# A nanobody against an AsnC-family regulator

The surface covered by this nanobody consists of a helix, the loop after it and the edge of a neighbouring strand. It belongs to an AsnC-family transcriptional regulator from Rhodobacterales, and the sequence shown may be a single domain.

Target: MRCVFVNIRCKPGTSYKVAEDIALREFHSELYSTSGPFDLLLKLYISDKDDVGKFINENLLQIPNIERTETTLTFKAF

Starting nanobody: QVKLQESGGGLVQPGESLTLSCAVSVRLSDFLLAGWYRQAPGKQREMVASIADSGKTRYLDSVKGRFTVSRDNTKNTVKLQMNSLKPEDTAIYYCNAARFDDALLVDYWGQGTQVTVSS

Computed backbone of the complex, before any changes:
């Protein structure tokens, strides 16, 4: 399992709708409401056998009201 | 402070119906998501039905068409109507609800109620 962090910028006023859609799909490990250039921070685990980019495109980027994302792959937890 | 209390479980025959109810001790409209999970002995807990504050729902494939989740924000209750029950539905059913506490979306859980469908 690989740990991935995704920063999510939502259309203004829609972050709770985006959070609902993420929560309903149940692929998150943790979901945070954040300040600054992004509105949500998503922590998730992806199987080592799966393509991260494909997973994000098929599951996350299909959610309405997401304006952009920044994905951080991790190598090792200390 | 936040407490979820399930009721309505029991022993039934295949094909019968049950209604589970979950009383939430605080304002249910503050919760982004509410719903029901189940766990059979030796198995992992699985989502059965979820309902968002917007009214949007999601169901486990094996229960679609048989189970209906609803929430009543005025009574602070979440319900699961279970029709056409099968022995494979036998499990402890847990009420779940999630809201943002500070920055984090936090899950709250009930104690569980047993549903047994005789084989």
């Amino acid at each position: 399992m690989r740990c991935v962090f995704v920063n999510i910028r939502c259309k203004p006023g829609t972050s709770y709708k985006v959070a609902e859609d993420i929560a309903l799909r149940e692929f998150h490990s943790e979901l945070y409401s954040t300040s600054g250039p992004f509105d949500l921070l998503l922590k998730l685990y992806i199987s080592d056998k799966d393509d991260v980019g494909k997973f994000i495109n098929e599951n996350l980027l299909q959610i309405p009201n997401i304006e952009r994302t920044e994905t951080t792959l991790t190598f090792k937890a200390f | 402070q936040v407490k979820l209390q399930e009721s309505g479980g029991g022993l039934v025959q295949p094909g019968e119906s049950l209604t589970l109810s979950c009383a939430v001790s605080v304002r249910l409209s503050d919760f982004l998501l509410a719903g029901w999970y189940r766990q059979a002995p030796g198995k992992q807990r699985e989502m059965v039905a979820s309902i968002a504050d917007s009214g949007k729902t999601r169901y486990l494939d094996s229960v679609k068409g048989r189970f209906t989740v609803s929430r009543d924000n005025t009574k602070n209750t979440v319900k699961l109507q279970m029709n056409s029950l099968k022995p494979e539905d036998t499990a402890i059913y847990y009420c779940n609800a999630a809201r943002f506490d500070d920055a984090l979306l936090v899950d709250y859980w009930g104690q569980g109620t047993q549903v047994t469908v005789s084989s």

All structures and outcomes here were computed, and binding was never measured. Nanobody residues are numbered sequentially rather than by an antibody scheme.

At the start, CDR1 and CDR2 lay against the target helix around E20 and L24, framework residues reached target E26, and CDR3 ran along the strand at target L31 to S33. Every mutation was made in the nanobody, on the best design so far, here called the working design.

## The strand edge and the helix face

The first design, A103G, changed a CDR3 alanine whose backbone hydrogen-bonded to that of target S33. Predicted binding was essentially unchanged, and the mutation was not kept. Glycine made the same bond, which suggests that the methyl group contributed little.

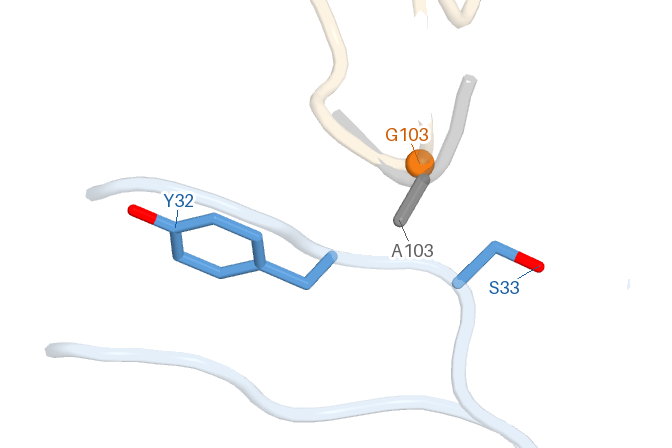
A103G beside target Y32 and S33, with the old side chain gray, the new one orange and the target blue. Each close-up shows one of several predicted models, with close polar atoms joined by dashes; the text counts only contacts that most of the models share.

L32H, A52K, S54Y and A103Y came together. Nanobody L32 had rested on target Y16, A19 and E20, A52 and S54 had respectively packed against and hydrogen-bonded to target E20, and A103 had paired with the strand. Binding was predicted to be far weaker, with no reliable placement of the nanobody. Three small residues had become large ones, so crowding is plausible, though no single mutation can be blamed.

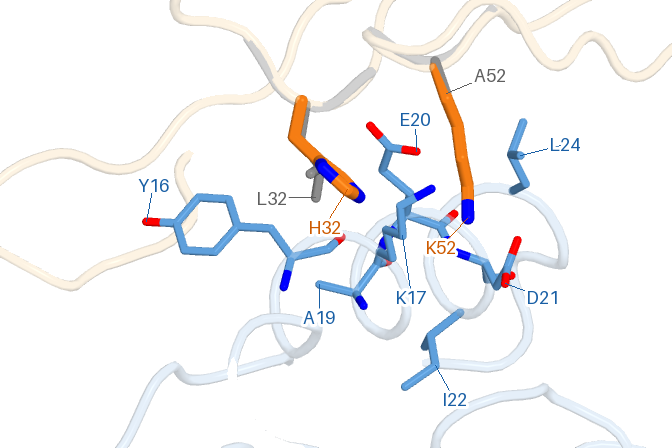
L32H and A52K, superimposed on the earlier pose, near target Y16, A19, E20 and L24.

The next design combined L32T, L33I, K56L and L104Y. Beside L32, nanobody L33 had covered target A23 and L24. K56 had formed a salt bridge with target D21 and touched L24, while L104 lay on target E30 and Y32.

Predicted binding fell sharply. I33 kept the leucine's contacts, L56 packed on target D21 and L24 without a salt bridge, and Y104 hydrogen-bonded to target E30 but left Y32. T32 reached only target E20, and nanobody F100 also lost target Y16. Poorer coverage of that hydrophobic end of the helix may have contributed.

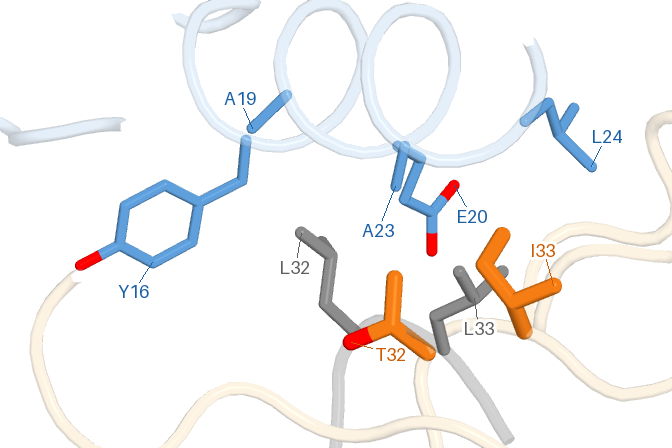
L33I and L32T with target Y16, A19, E20, A23 and L24.

L32M, F100M, L104W and L105I exchanged hydrophobic residues, including L32 on the helix and L104 on the strand. F100 had spanned target Y16, A19, Y32 and S33, and L105 had met target L31 through both packing and a backbone hydrogen bond. The model gave much weaker binding and no dependable pose. Hydrophobicity alone was evidently insufficient, perhaps because these positions also select for shape.

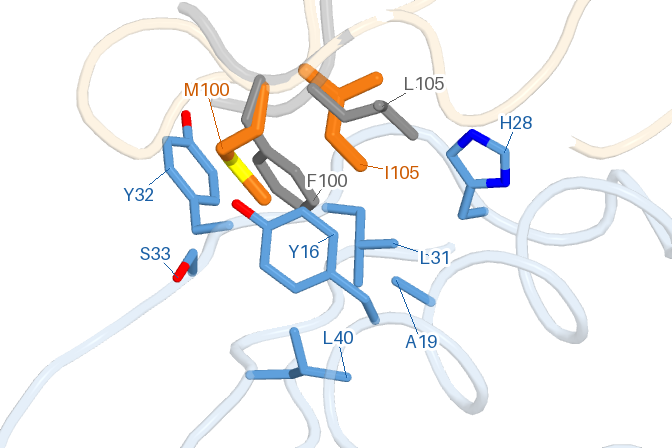
L105I and F100M, overlaid on the earlier pose, with target Y16, A19, L31 and Y32.

A52W and L105M replaced the alanine against target E20 and the leucine against target L31. Here too, predicted binding was far weaker and the pose uncertain. Tryptophan may not fit where a methyl group already touches the helix, but the methionine's part could not be separated.

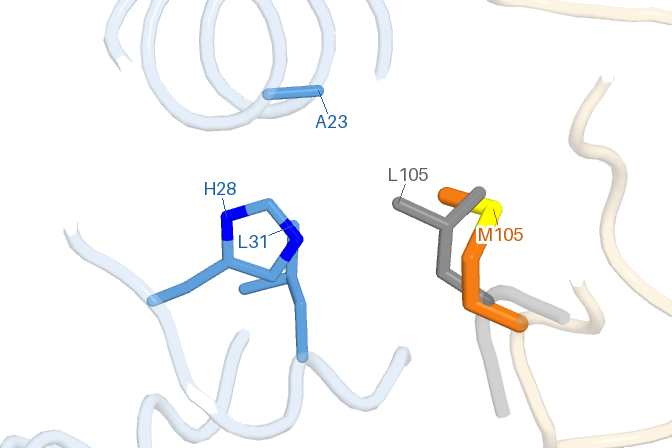
L105M, set on the earlier pose, among target A23, H28 and L31.

D53H removed a CDR2 negative charge that sat close to the like charge of target E20. This made no appreciable difference to predicted binding, so the starting sequence remained the working design. Histidine only grazed E20, and nanobody R58 lost its packing on target R25. The repulsion was probably a minor cost.

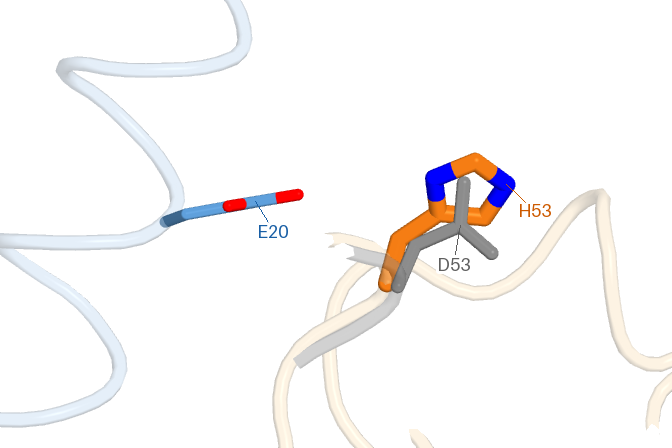
D53H next to target E20.

K56L was then paired with L105F, changing the lysine on target D21 and L24 and the leucine on target L31. Much weaker binding was predicted, without a trustworthy pose. A rigid ring might crowd the strand edge, although the change at position 56 could also be responsible.

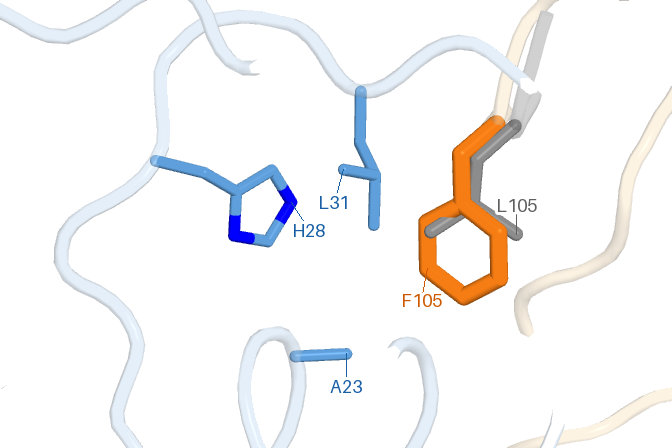
L105F with target A23, H28 and L31.

## Between helix and strand

F100N, on its own, replaced the ring that joined target Y16 and A19 on the helix to Y32 and S33 on the strand. Predicted binding dropped steeply, and the model could not place the nanobody with confidence. A small polar amide probably cannot fill the largely hydrophobic space that phenylalanine occupied.

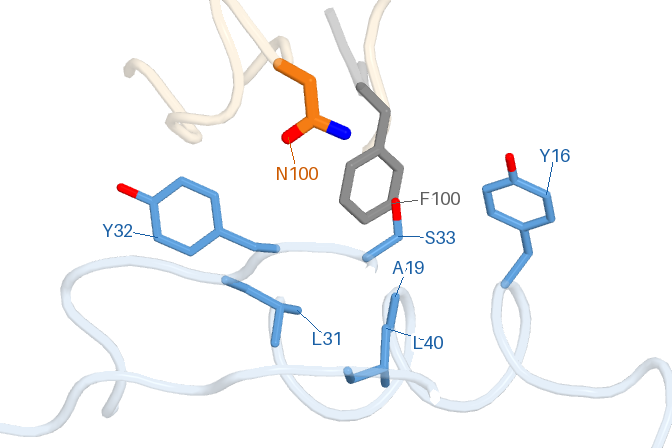
F100N with target Y16, A19, L31, Y32, S33 and L40.

## The end of the helix and its loop

L33R put a charge in place of the leucine on target A23 and L24. The result was weaker predicted binding. Arginine retained that packing, hydrogen-bonded to the backbone of target A23 and formed a salt bridge with target E26, but nanobody F100 lost contact with target Y16. The polar gains may not have repaid the cost of partly burying a charge and disturbing nearby packing.

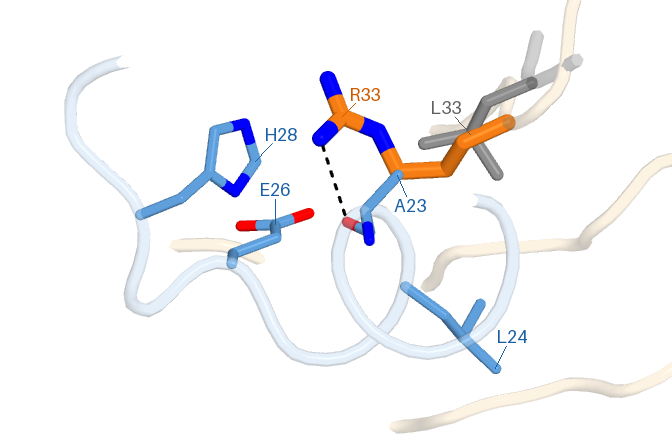
L33R with target A23, L24, E26 and H28.

T57P altered a CDR2 threonine that only brushed target L24. Binding was predicted to weaken, and proline made no lasting contact. So slight a loss hardly explains the result; proline may instead have strained the backbone beside nanobody R58.

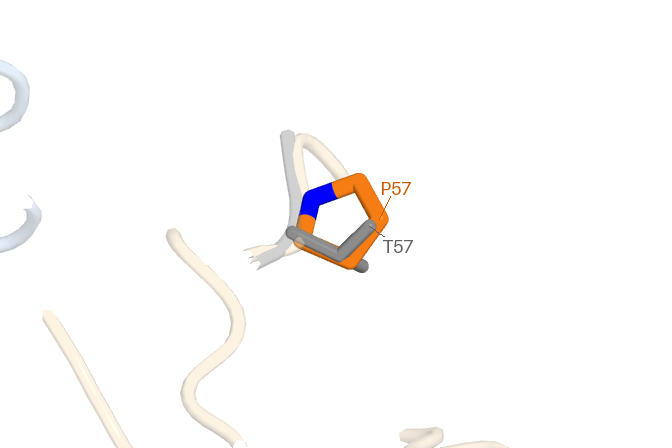
T57P, with no target residue near enough to be drawn.

## The helix face and the CDR3 loop

One design joined L32H, S54K, K56Y and F100V. Nanobody L32 and F100 had shared target Y16 and A19, while S54 had bonded to target E20 and K56 to target D21. Predicted binding was far weaker, and no clear pose emerged. Losing the ring at position 100 could account for this, but the other mutations may have added to it.

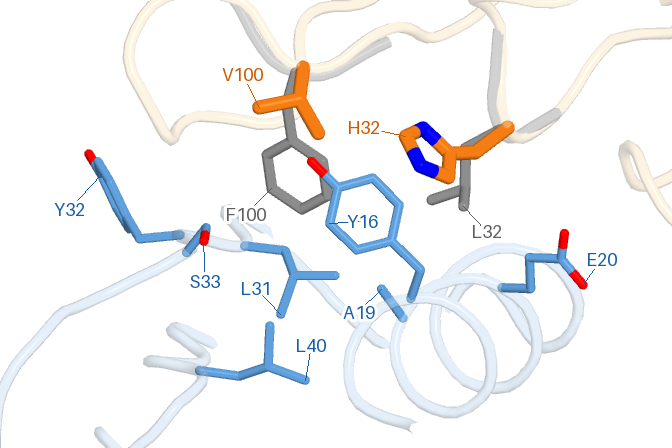
F100V and L32H, laid onto the earlier pose, with target Y16, A19, E20 and Y32.

L32I, F100N, A103Y and L104I changed the same pair over target Y16 and A19, along with the residues meeting target S33, E30 and Y32. A large loss of binding was again predicted, with the placement unresolved. F100N had done this alone, so little could be learned about its companions.

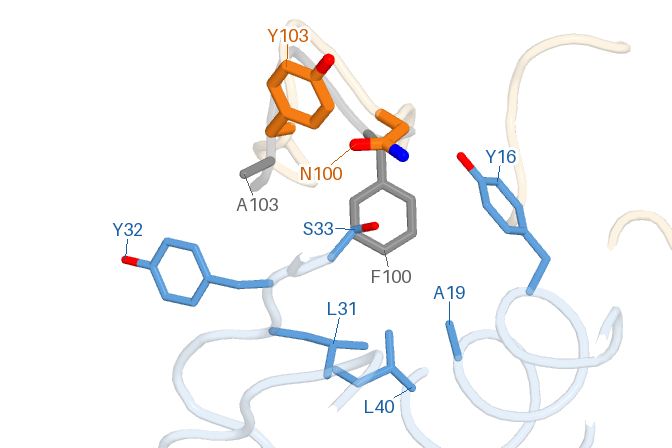
F100N and A103Y, superimposed on the earlier pose, with target Y16, L31, Y32 and S33.

L32W enlarged the leucine on target Y16, A19 and E20. This single mutation greatly weakened predicted binding and left no credible pose. The indole was probably too bulky for a site that leucine fitted closely.

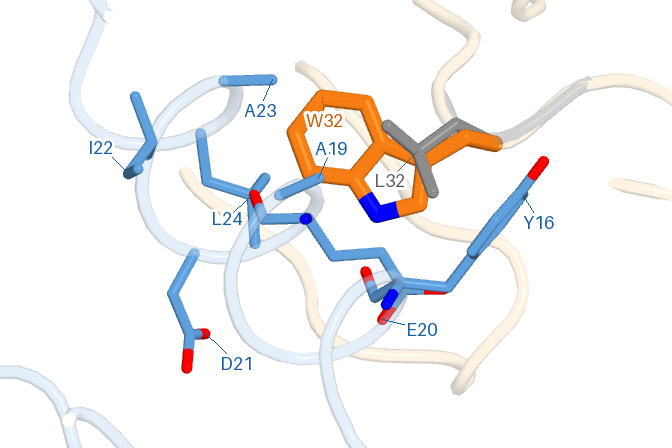
L32W, overlaid on the earlier pose, near target Y16, A19, E20 and A23.

A98Q changed a CDR3 alanine with no steady target contact and was accompanied by A103G, at the backbone pairing with target S33. Predicted binding was stronger, and this became the working design. G103 kept the backbone bond, while Q98 lightly touched target A23. Since A103G alone had been neutral, the glutamine probably mattered, alone or with the glycine, though its faint contact does not explain why.

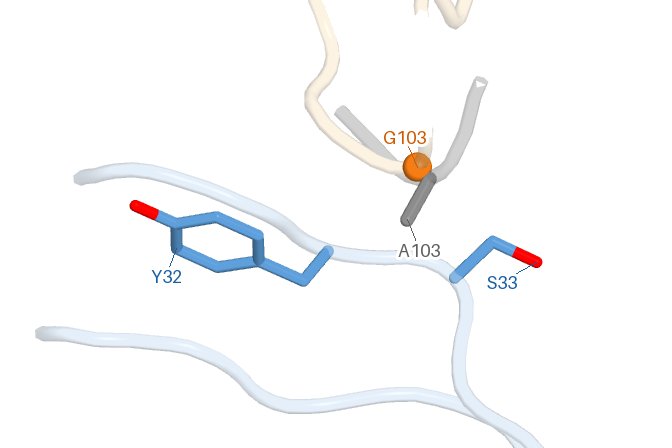
A103G with target Y32 and S33.

## Around target L24

T57P, R58Y, F100D and L104V were made on that background. T57 had skimmed target L24, and R58 had packed on target L24 and R25 and hydrogen-bonded to their backbones. F100 had bridged helix and strand, now including target L31, and L104 had rested on target Y32.

Predicted binding became far weaker, with no settled pose. Aspartate in the phenylalanine's hydrophobic site is a likely cause, though proline had already been unfavorable and the arginine's bonds were also at stake.

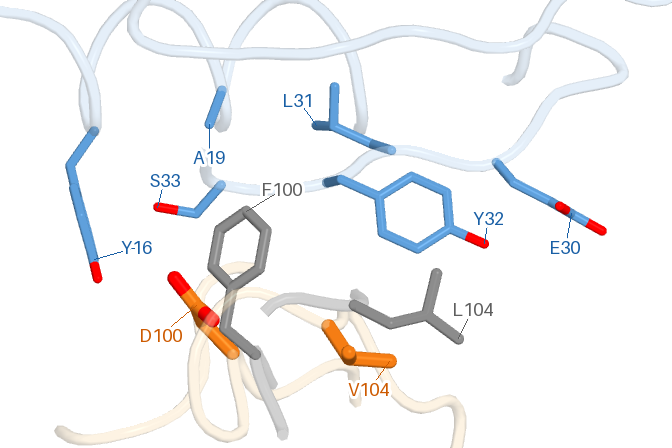
F100D and L104V, set on the earlier pose, with target Y16, A19, L31 and Y32.

S50L replaced a CDR2 serine that scarcely reached target L24 and E26. The model predicted stronger binding, and the mutation was carried forward. Leucine packed against both residues, probably filling space beside L24 and the aliphatic part of E26. Nanobody D53 also no longer sat close to the charge of target E20.

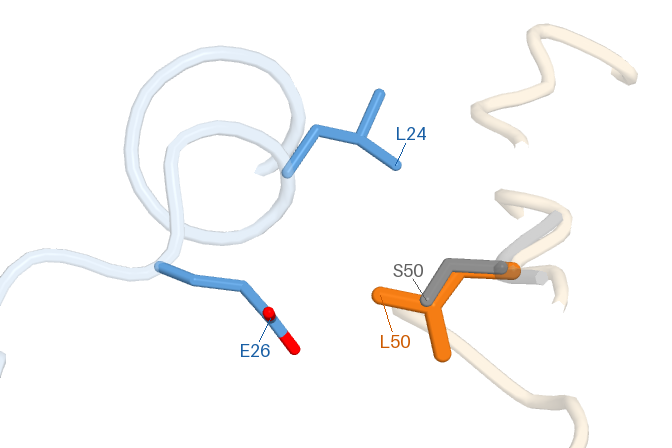
S50L with target L24 and E26.

L33I, A34G, K56S and V106T were added to this working design. L33 had lain on target A23 and L24, and K56 had met target D21 and L24; A34 and V106 had made no steady contact. Predicted binding strengthened, and all four were kept.

I33 preserved the packing, G34 and T106 stayed off the target, and S56 gave up the salt bridge, only grazing target K17 and L24. Nanobody S54 gained packing on target K17, while D53 again approached target E20. These contacts do not single out a cause, but they suggest that the salt bridge was dispensable.

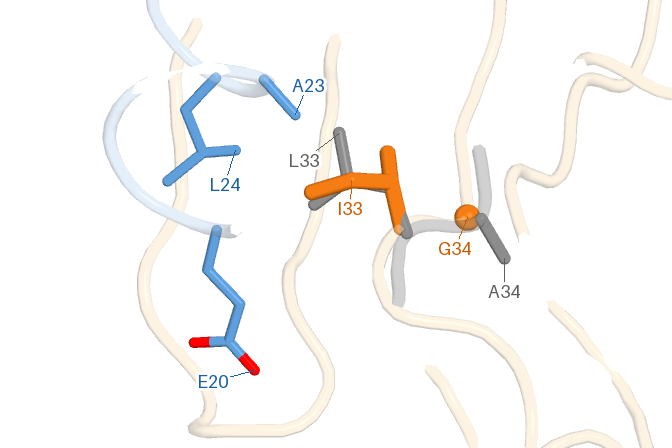
L33I and A34G with target E20, A23 and L24.

## The resulting interface

The best design carried L33I, A34G, S50L, K56S, A98Q, A103G and V106T. Its predicted binding was far stronger than that of the starting nanobody, and its interface was modelled with confidence.

Final nanobody: QVKLQESGGGLVQPGESLTLSCAVSVRLSDFLIGGWYRQAPGKQREMVALIADSGSTRYLDSVKGRFTVSRDNTKNTVKLQMNSLKPEDTAIYYCNAQRFDDGLLTDYWGQGTQVTVSS

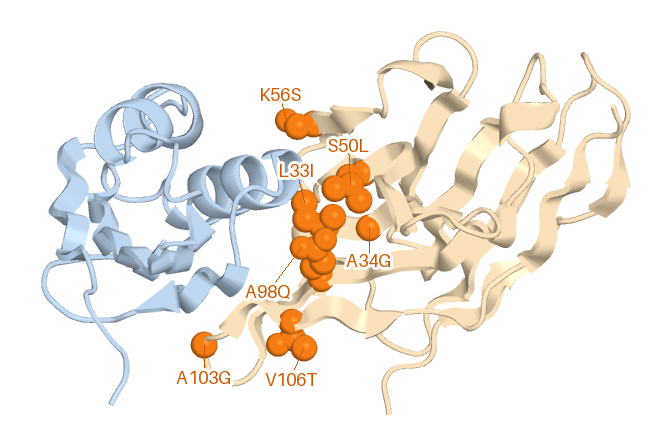
The whole final complex, with the target pale blue, the nanobody pale orange and the side chains that differ from the start as orange spheres.

The predictions favor closely fitted hydrophobic side chains on this target: phenylalanine at nanobody position 100 between helix and strand, leucine at 32 over target Y16 and A19, leucine or isoleucine at 33 over target A23 and L24, and leucine at 50 against target L24 and E26. Along the target strand, the favored designs kept backbone hydrogen bonds from positions 103 and 105, with alanine or glycine at 103 and leucines at 104 and 105. Glutamine at 98 is worth retaining with glycine at 103.

Those designs also kept nanobody A52 and S54 against target E20, and Y37, M47 and R58 around target E26, although none was tested alone. The predictions argue against a small polar residue at 100, tryptophan at 32, arginine at 33 and proline at 57. Adding a salt bridge or removing a like charge did not by itself strengthen predicted binding, whereas extending the packing beside target L24 did.